The target is peptide-methionine (S)-S-oxide reductase from Wickerhamomyces.

Target sequence: MSVISPTIKYDPSKNDIITFAGGCFWGTERLFKRFYGHGVDGLKVGYGIGQVDDKESLSYEQVCSGEADYAEVLQVSYHKGDQAILKSLCEFFFKVHDPTSLNSQGDDHGRQYRSAIFYHDESQIQVINNVIEEFQPKWDNKIVTVVEKIMKYFDAEDYHQDYSESDLANEKNWIPCETHFVREI

Starting minibinder sequence: LEEQIAETEREMARLQPIKFAASALVENPESSEDTKAAMREVRSRTRQALRLLVHRLGKLKKALAEARQ

The two are predicted to dock like this:
Amino acid sequence: MSVISPTIKYDPSKNDIITFAGGCFWGTERLFKRFYGHGVDGLKVGYGIGQVDDKESLSYEQVCSGEADYAEVLQVSYHKGDQAILKSLCEFFFKVHDPTSLNSQGDDHGRQYRSAIFYHDESQIQVINNVIEEFQPKWDNKIVTVVEKIMKYFDAEDYHQDYSESDLANEKNWIPCETHFVREI
Amino acid sequence: LEEQIAETEREMARLQPIKFAASALVENPESSEDTKAAMREVRSRTRQALRLLVHRLGKLKKALAEARQ
């Protein structure tokens, strides 16, 4: 049973993992990579859930159907025990998407686009909750972000990884991510 | 595979102006609330369809690259 990307840079003695759901993972990945690509050890996009699940594989189509209840997520590998970077990542998460949008992000409707933070270790919970408390007044106390333990994760297909840098994205701008921008809050 | 890629791109090109037109009507202050509600639904459904087509295009292009190796 895997809760960590098999392709992310991860060594349990050197790295910790945190998993963010902030809507379309193309937009989330683009912003985290731009601002944290040098400060973290790895980034991967995929599908995550806070419930026990026995699936052996999962496709983008299955997630989009709504039947699988997985969220589109960004998984971040960072230096083990670095509470300052964890805090910074969580703060950035709340600056780059709308965390008040229940089971949606802008025009992207469905539980796959829900706002969530999936923690991997109990030591992360206090940092996450403190950041949520800090950001509630910045969002009129309407943050609906779910905080859950990660129970299952699948990498998204390889052509979804690094999408904003891919030929697919650069040939045409088919789907702008208008809700994914850095807010000055 | 090349024909399927071209077909996918044609459908994406057909849908994108529909999404932009719906967005324009949603943002137009002279649009009725019934029009805005209908166009928000069109915008959302069209965006979802485009997202699936982008995924399909990525899948097809990967398959084509592998076939040419």

All structures and binding effects described here are inferred by computation, not measured.

## Candidate 1

The binder substitution His55Tyr weakens predicted binding relative to the starting design, which remains the parent sequence. His55, in helix 2, rests against target Tyr60, Glu61, Glu157 and Tyr159 and hydrogen bonds to Glu61 and His160. Tyrosine only packs against Tyr60 and His160, suggesting that its larger ring cannot reproduce the polar fit of histidine.

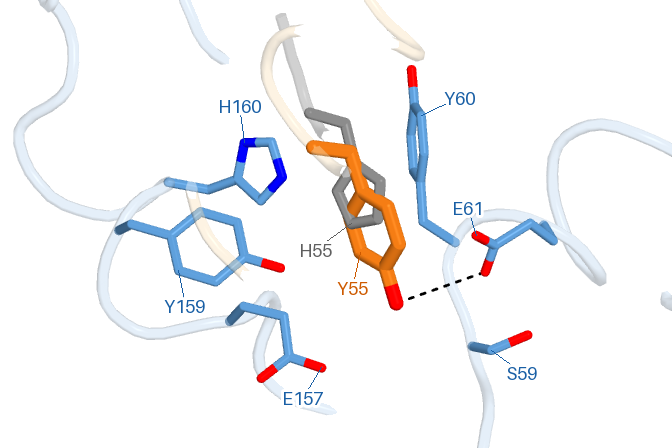
His55Tyr near target Tyr60, Glu61 and His160, with the old side chain gray, the new one orange and target residues blue. In every panel, a dashed line is a polar contact in that particular model; the text goes by what most predictions agree on, which may be fewer bonds.

## Candidate 2

The mutant combining Ala13Lys, Gln16Arg, Arg43Met and Leu57Lys looks like a step backward in the predictions. In helix 1, position 13 stays free of stable contacts, while Arg16 reaches target Lys172. In helix 2, Met43 touches target Asp107 without the former salt bridge, and Lys57 gives up the packing on target Leu168. Either loss could contribute, but their effects are not separated.

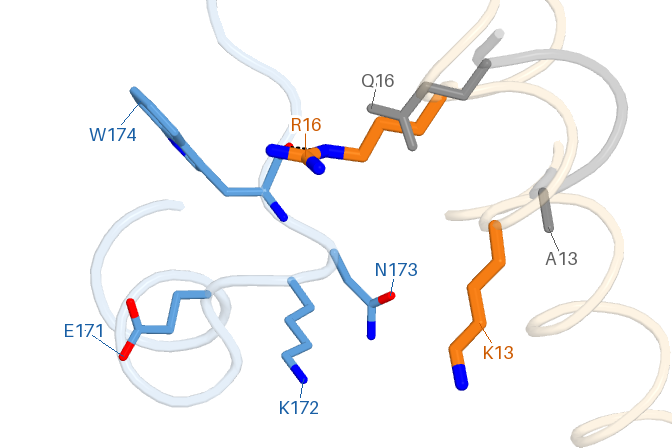
Gln16Arg and Ala13Lys, shown with target Glu171, Lys172, Asn173 and Trp174.

## Candidate 3

The His55Gly mutant is expected to bind less tightly than the parent sequence. Glycine only grazes target Tyr159, and the hydrogen bonds to Glu61 and His160 disappear with the ring. Its flexibility may also destabilize helix 2.

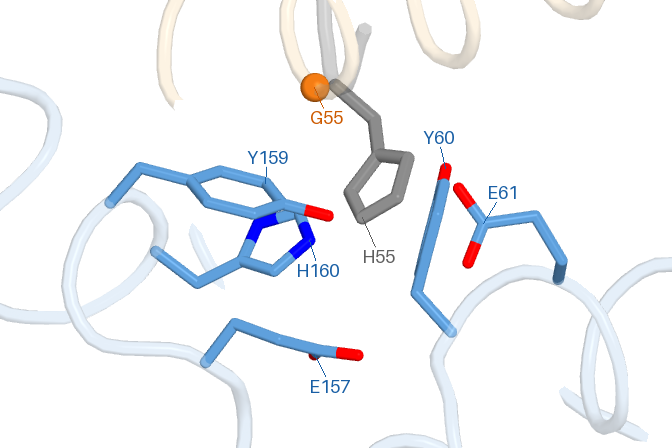
His55Gly among target Tyr60, Glu61, Glu157, Tyr159 and His160.

## Candidate 4

Per the model, Ser44Leu probably lowers affinity for the target. Ser44, in helix 2, hydrogen bonds to the backbone of target Asp107, whereas leucine lies against target His109. A small hydroxyl group appears to suit this polar loop better than a bulky hydrocarbon.

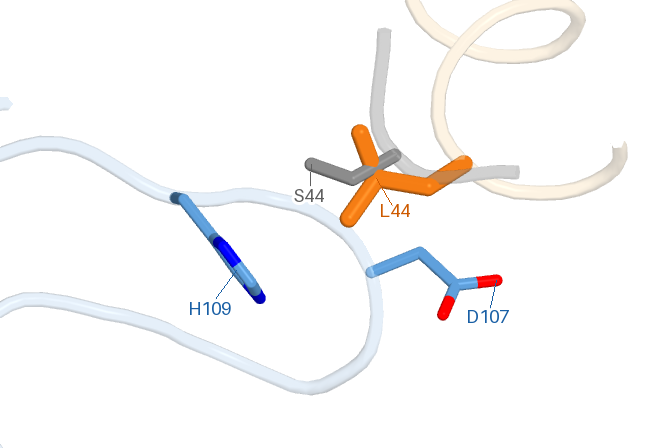
Ser44Leu beside target Asp107 and His109.

## Candidate 5

Predicted binding deteriorates after Lys61Tyr. Lys61, in helix 2, has no lasting contact with the target, while tyrosine packs against target Leu168. This added contact does not explain the decline.

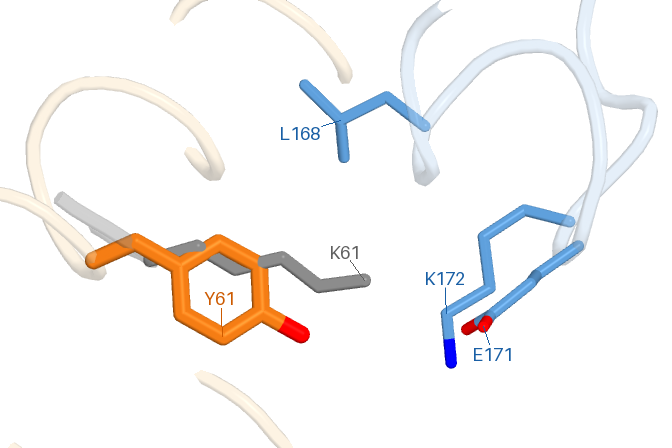
Lys61Tyr, shown with target Leu168, Glu171 and Lys172.

## Candidate 6

With Lys19Ile, Leu50Ile, Arg51Ser and His55Phe together, computed binding is greatly weakened relative to the parent sequence. The variant cannot be placed reliably on the target, so its contacts are unknown. In the parent, Lys19 brushes target Pro176, Leu50 lies on target Ile175, and Arg51 meets target Cys24, Trp26 and Tyr60. Shortening residue 51 while removing the hydrogen bonding groups of His55 plausibly undermines the interface, although no single substitution can be blamed.

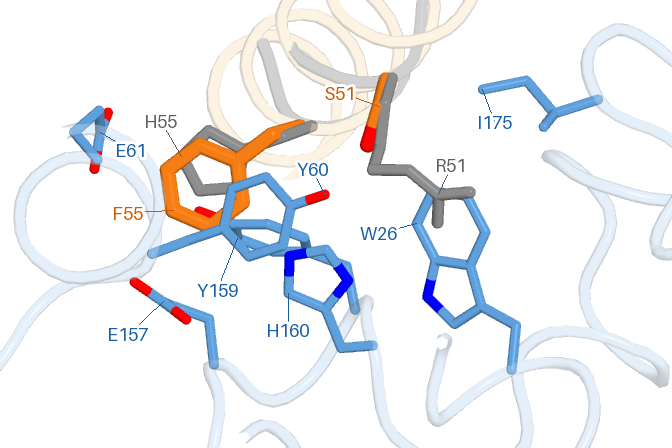
His55Phe and Arg51Ser, with the variant overlaid on the parent's pose, near target Trp26, Tyr60, Glu61 and His160.

## Candidate 7

On its own, Gln16Arg looks like an improvement in predicted binding and enters the parent sequence. Gln16 scarcely reaches target Asn173 and Trp174. Arginine packs against target Lys172 and hydrogen bonds to the backbone of Glu171, Lys172 and Trp174, while binder Ser44 gains a hydrogen bond to target His109.

The long side chain and its guanidinium group seem well matched to the backbone carbonyls of this loop. The decline of candidate 2 therefore probably arises from the substitutions that accompany Gln16Arg there.

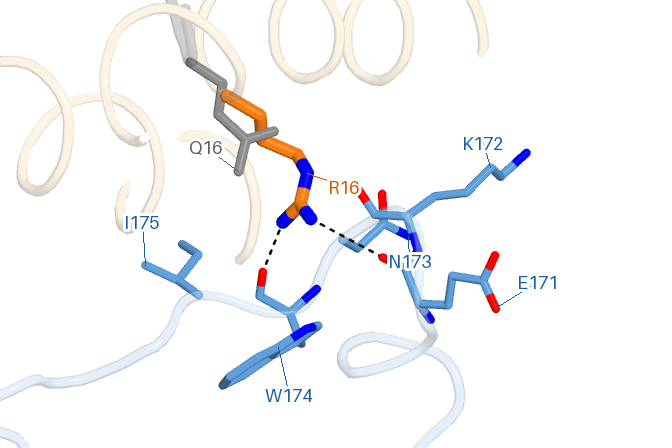
Gln16Arg beside the target loop from Glu171 to Ile175.

## Candidate 8

The Leu57Glu mutant is predicted to bind less tightly than the parent sequence. Leu57 packs against target Leu168, which glutamate hardly touches. Contacts also shift elsewhere: binder Phe20 gains packing on target Ile175, for example, while binder Arg16 loses its bond to target Trp174. As with lysine in candidate 2, a charged side chain seems a poor partner for the nonpolar Leu168.

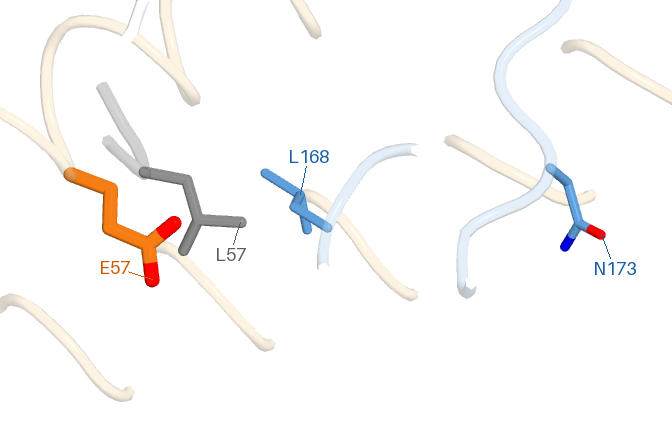
Leu57Glu near target Leu168 and Asn173.

## Candidate 9

According to the model, Arg16Asp probably reduces affinity. Aspartate makes no stable target contact, so the backbone bonds to target Glu171, Lys172 and Trp174 vanish. It is short and cannot donate hydrogen bonds to carbonyls, which likely accounts for the loss. Among other shifts, binder Arg51 gains a salt bridge to target Asp108, while binder Lys19 loses its own to target Glu178.

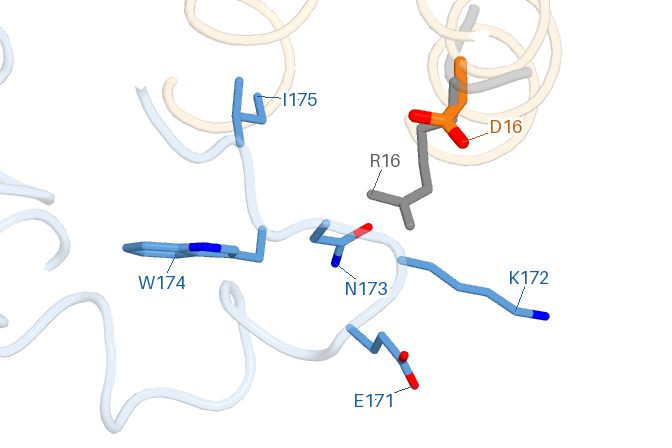
Arg16Asp, shown with target residues Glu171 through Ile175.

## Candidate 10

Modelled binding remains comparable after Lys62Asn, and the parent sequence is retained. Lys62, late in helix 2, packs against target Asp158 and Tyr159 and forms a salt bridge with Asp158. Asparagine hydrogen bonds to the same aspartate, suggesting that a neutral polar partner suffices here.

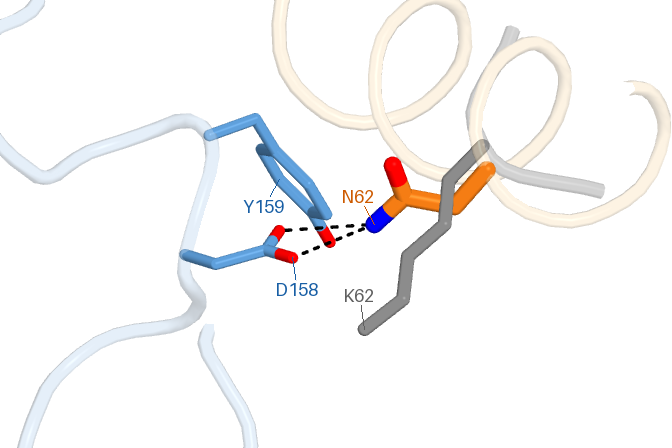
Lys62Asn beside target Asp158 and Tyr159.

## Candidate 11

For Leu50Tyr, the prediction is weaker binding than the parent sequence. Tyrosine preserves the packing on target Ile175, extends it to Asn173 and Trp174, and hydrogen bonds to the Asn173 backbone. Binder His55 also gains a bond to target Tyr159. However, binder Phe20, Ser44 and Leu52 lose contacts with target Pro176, His109 and Cys64, respectively. The larger ring may gain local contacts at the expense of the overall fit.

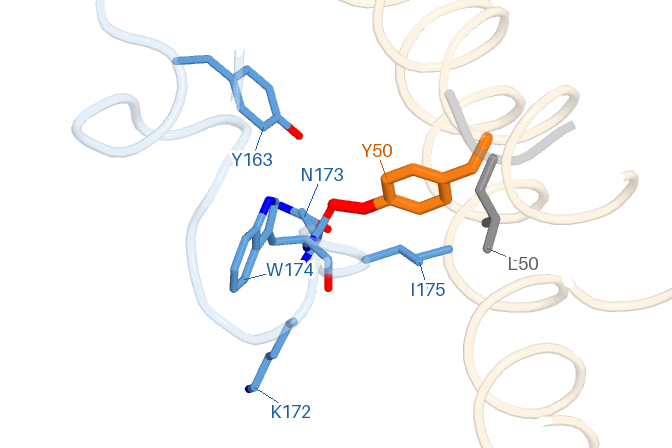
Leu50Tyr near target Tyr163, Asn173, Trp174 and Ile175.

## Candidate 12

The Arg51Lys mutant looks like a step forward in the predictions and becomes the parent sequence. Arg51 packs against target Cys24 and Trp26, hydrogen bonds to Tyr60 and Tyr113, and pairs with Glu72. Lysine keeps the Trp26 and Tyr113 contacts but forms its salt bridge with target Asp108. Binder Gln48 gains a hydrogen bond to Asp108 as well, while Ser44 loses its bond to target His109. Engaging Asp108 may be worth more than the wider reach of arginine.

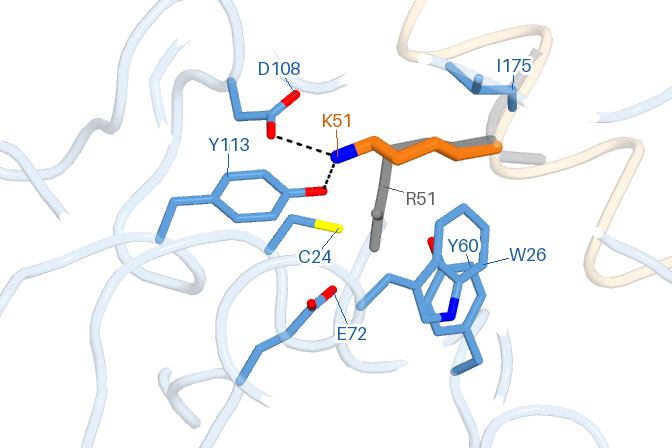
Arg51Lys among target Trp26, Tyr60, Glu72, Asp108 and Tyr113.

## Candidate 13

The mutant carrying Lys19Tyr, Ser31Thr, Lys51Arg and Val54Ile is expected to bind about as well as the parent sequence and is not carried forward. Tyr19 trades a salt bridge with target Glu178 for packing on Pro176, and loop position 31 makes no persistent contact in either form. Arg51 returns from target Asp108 to Glu72. Ile54, like valine, touches target Trp26, Tyr163, Leu168 and Ile175. Since candidate 12 favors lysine at position 51, the other substitutions may be offsetting the reversal.

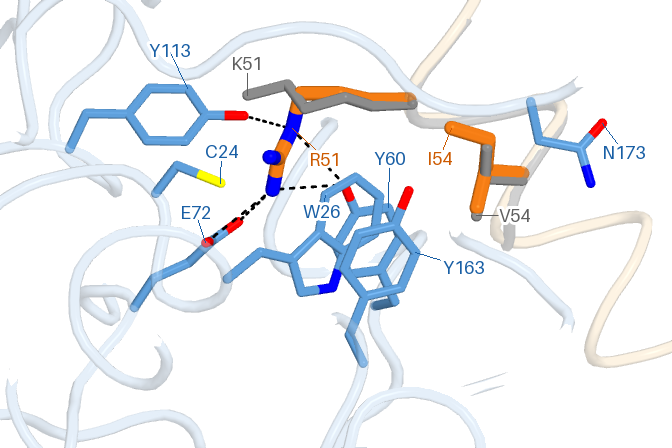
Lys51Arg and Val54Ile near target Trp26, Glu72, Tyr113 and Tyr163.

## Candidate 14

Per the model, Glu9Gln, Lys19Tyr, Leu52Met and Val54Ile together probably boost affinity, and all enter the parent sequence. Position 9 has no stable target contact before or after. Tyr19 again leaves target Glu178 for Pro176, and Met52 preserves leucine's packing on target Tyr60 and Cys64. Ile54 keeps target Trp26, Tyr163 and Leu168 but loses Ile175, while binder Arg16 adds a bond to the backbone of target Asn173.

Aromatic rings often stack well on proline, and flexible methionine can adapt to an uneven surface. Better packing is thus a plausible explanation, but the gain cannot be assigned to any one substitution.

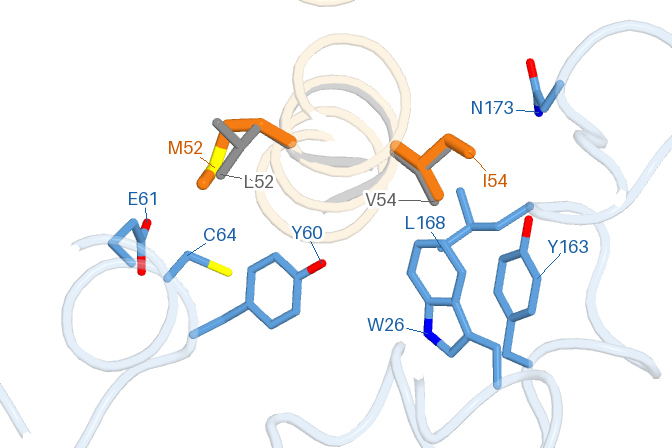
Val54Ile and Leu52Met near target Trp26, Tyr60, Cys64, Tyr163 and Leu168.

## Candidate 15

After Arg16Glu, His55Asn, Lys59Phe and Lys61Tyr, predicted binding deteriorates sharply, and no dependable bound arrangement emerges. The substitutions remove the arginine that holds the target backbone from Glu171 to Trp174, the histidine bonded to target Glu61 and His160, and the lysine paired with Glu61. The replaced Lys61 only skims target Leu168. Disrupting both helices at once may explain the size of the loss, though the individual contributions are unresolved.

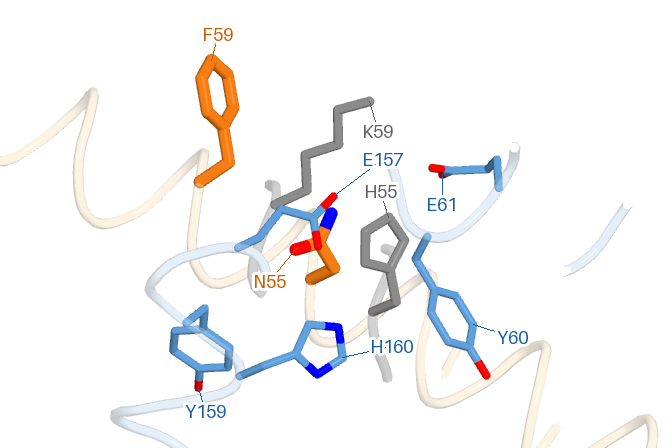
His55Asn and Lys59Phe, shown with target Tyr60, Glu61, Tyr159 and His160.

## Candidate 16

The mutant with Arg40Glu, Arg43Glu, Lys51Arg and His55Phe looks like a large step backward in predicted binding, and the parent sequence stands. Position 40 loses a marginal contact with target Asp107, and Glu43 puts a negative charge beside that aspartate in place of a salt bridge. Arg51 again pairs with target Glu72 instead of Asp108. Phe55 packs against target Phe25, Trp26, Tyr60 and His160 but lacks histidine's hydrogen bonds. Charge repulsion and lost polar contacts probably act together.

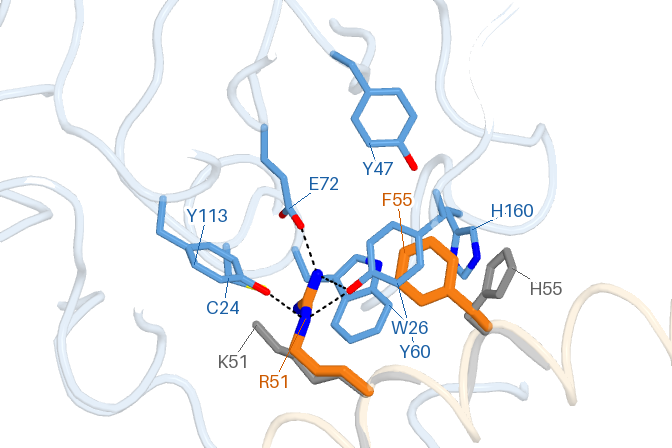
His55Phe and Lys51Arg near target Trp26, Tyr60, Glu72, Tyr113 and His160.

## Final design and target preferences

The best design overall is candidate 14, which is predicted to bind far better than the starting design. It carries Glu9Gln, Gln16Arg, Lys19Tyr, Arg51Lys, Leu52Met and Val54Ile.

Final sequence: LEEQIAETQREMARLRPIYFAASALVENPESSEDTKAAMREVRSRTRQALKMLIHRLGKLKKALAEARQ

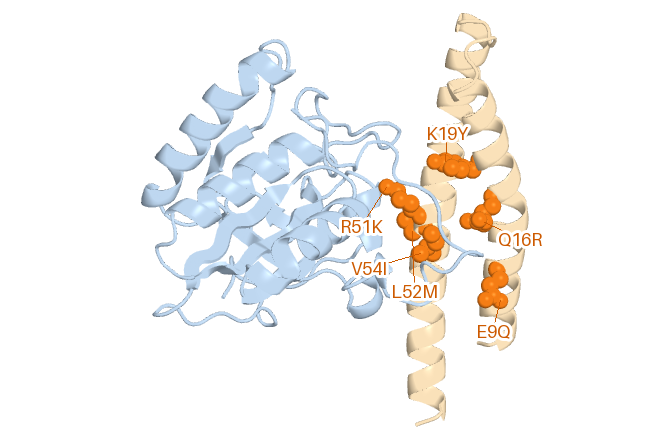
The whole final complex, with the target pale blue, the binder pale orange and side chains that differ from the start as orange spheres.

The predictions favor a binder whose helix 2 carries most of the interface and presents positive charges to the target's acidic residues. Binder Arg43 pairs with target Asp107, Arg47 and Lys51 with Asp108, and Lys59 with Glu61. Lysine is preferred to arginine at position 51, whereas position 62 accepts lysine or asparagine opposite target Asp158. Histidine at 55 and serine at 44 supply hydrogen bonds, and every replacement tried there belongs to a poorer candidate.

Nonpolar side chains of moderate size fill the spaces between these polar sites. Binder Leu50 covers target Ile175, Met52 meets Tyr60 and Cys64, Ile54 meets Trp26 and Tyr163, and Leu57 rests on Leu168. On helix 1, the predictions favor arginine at position 16 to bond with the target backbone from Glu171 to Trp174. Binder Tyr19 and Phe20 lie against target Pro176, although their separate value is untested.

The predictions disfavor acidic residues at binder positions 16 and 57, and probably at 43, where the evidence comes only from combined substitutions. They also disfavor leucine at 44 and tyrosine at 50, 55 or 61, even where the larger side chain creates new contacts.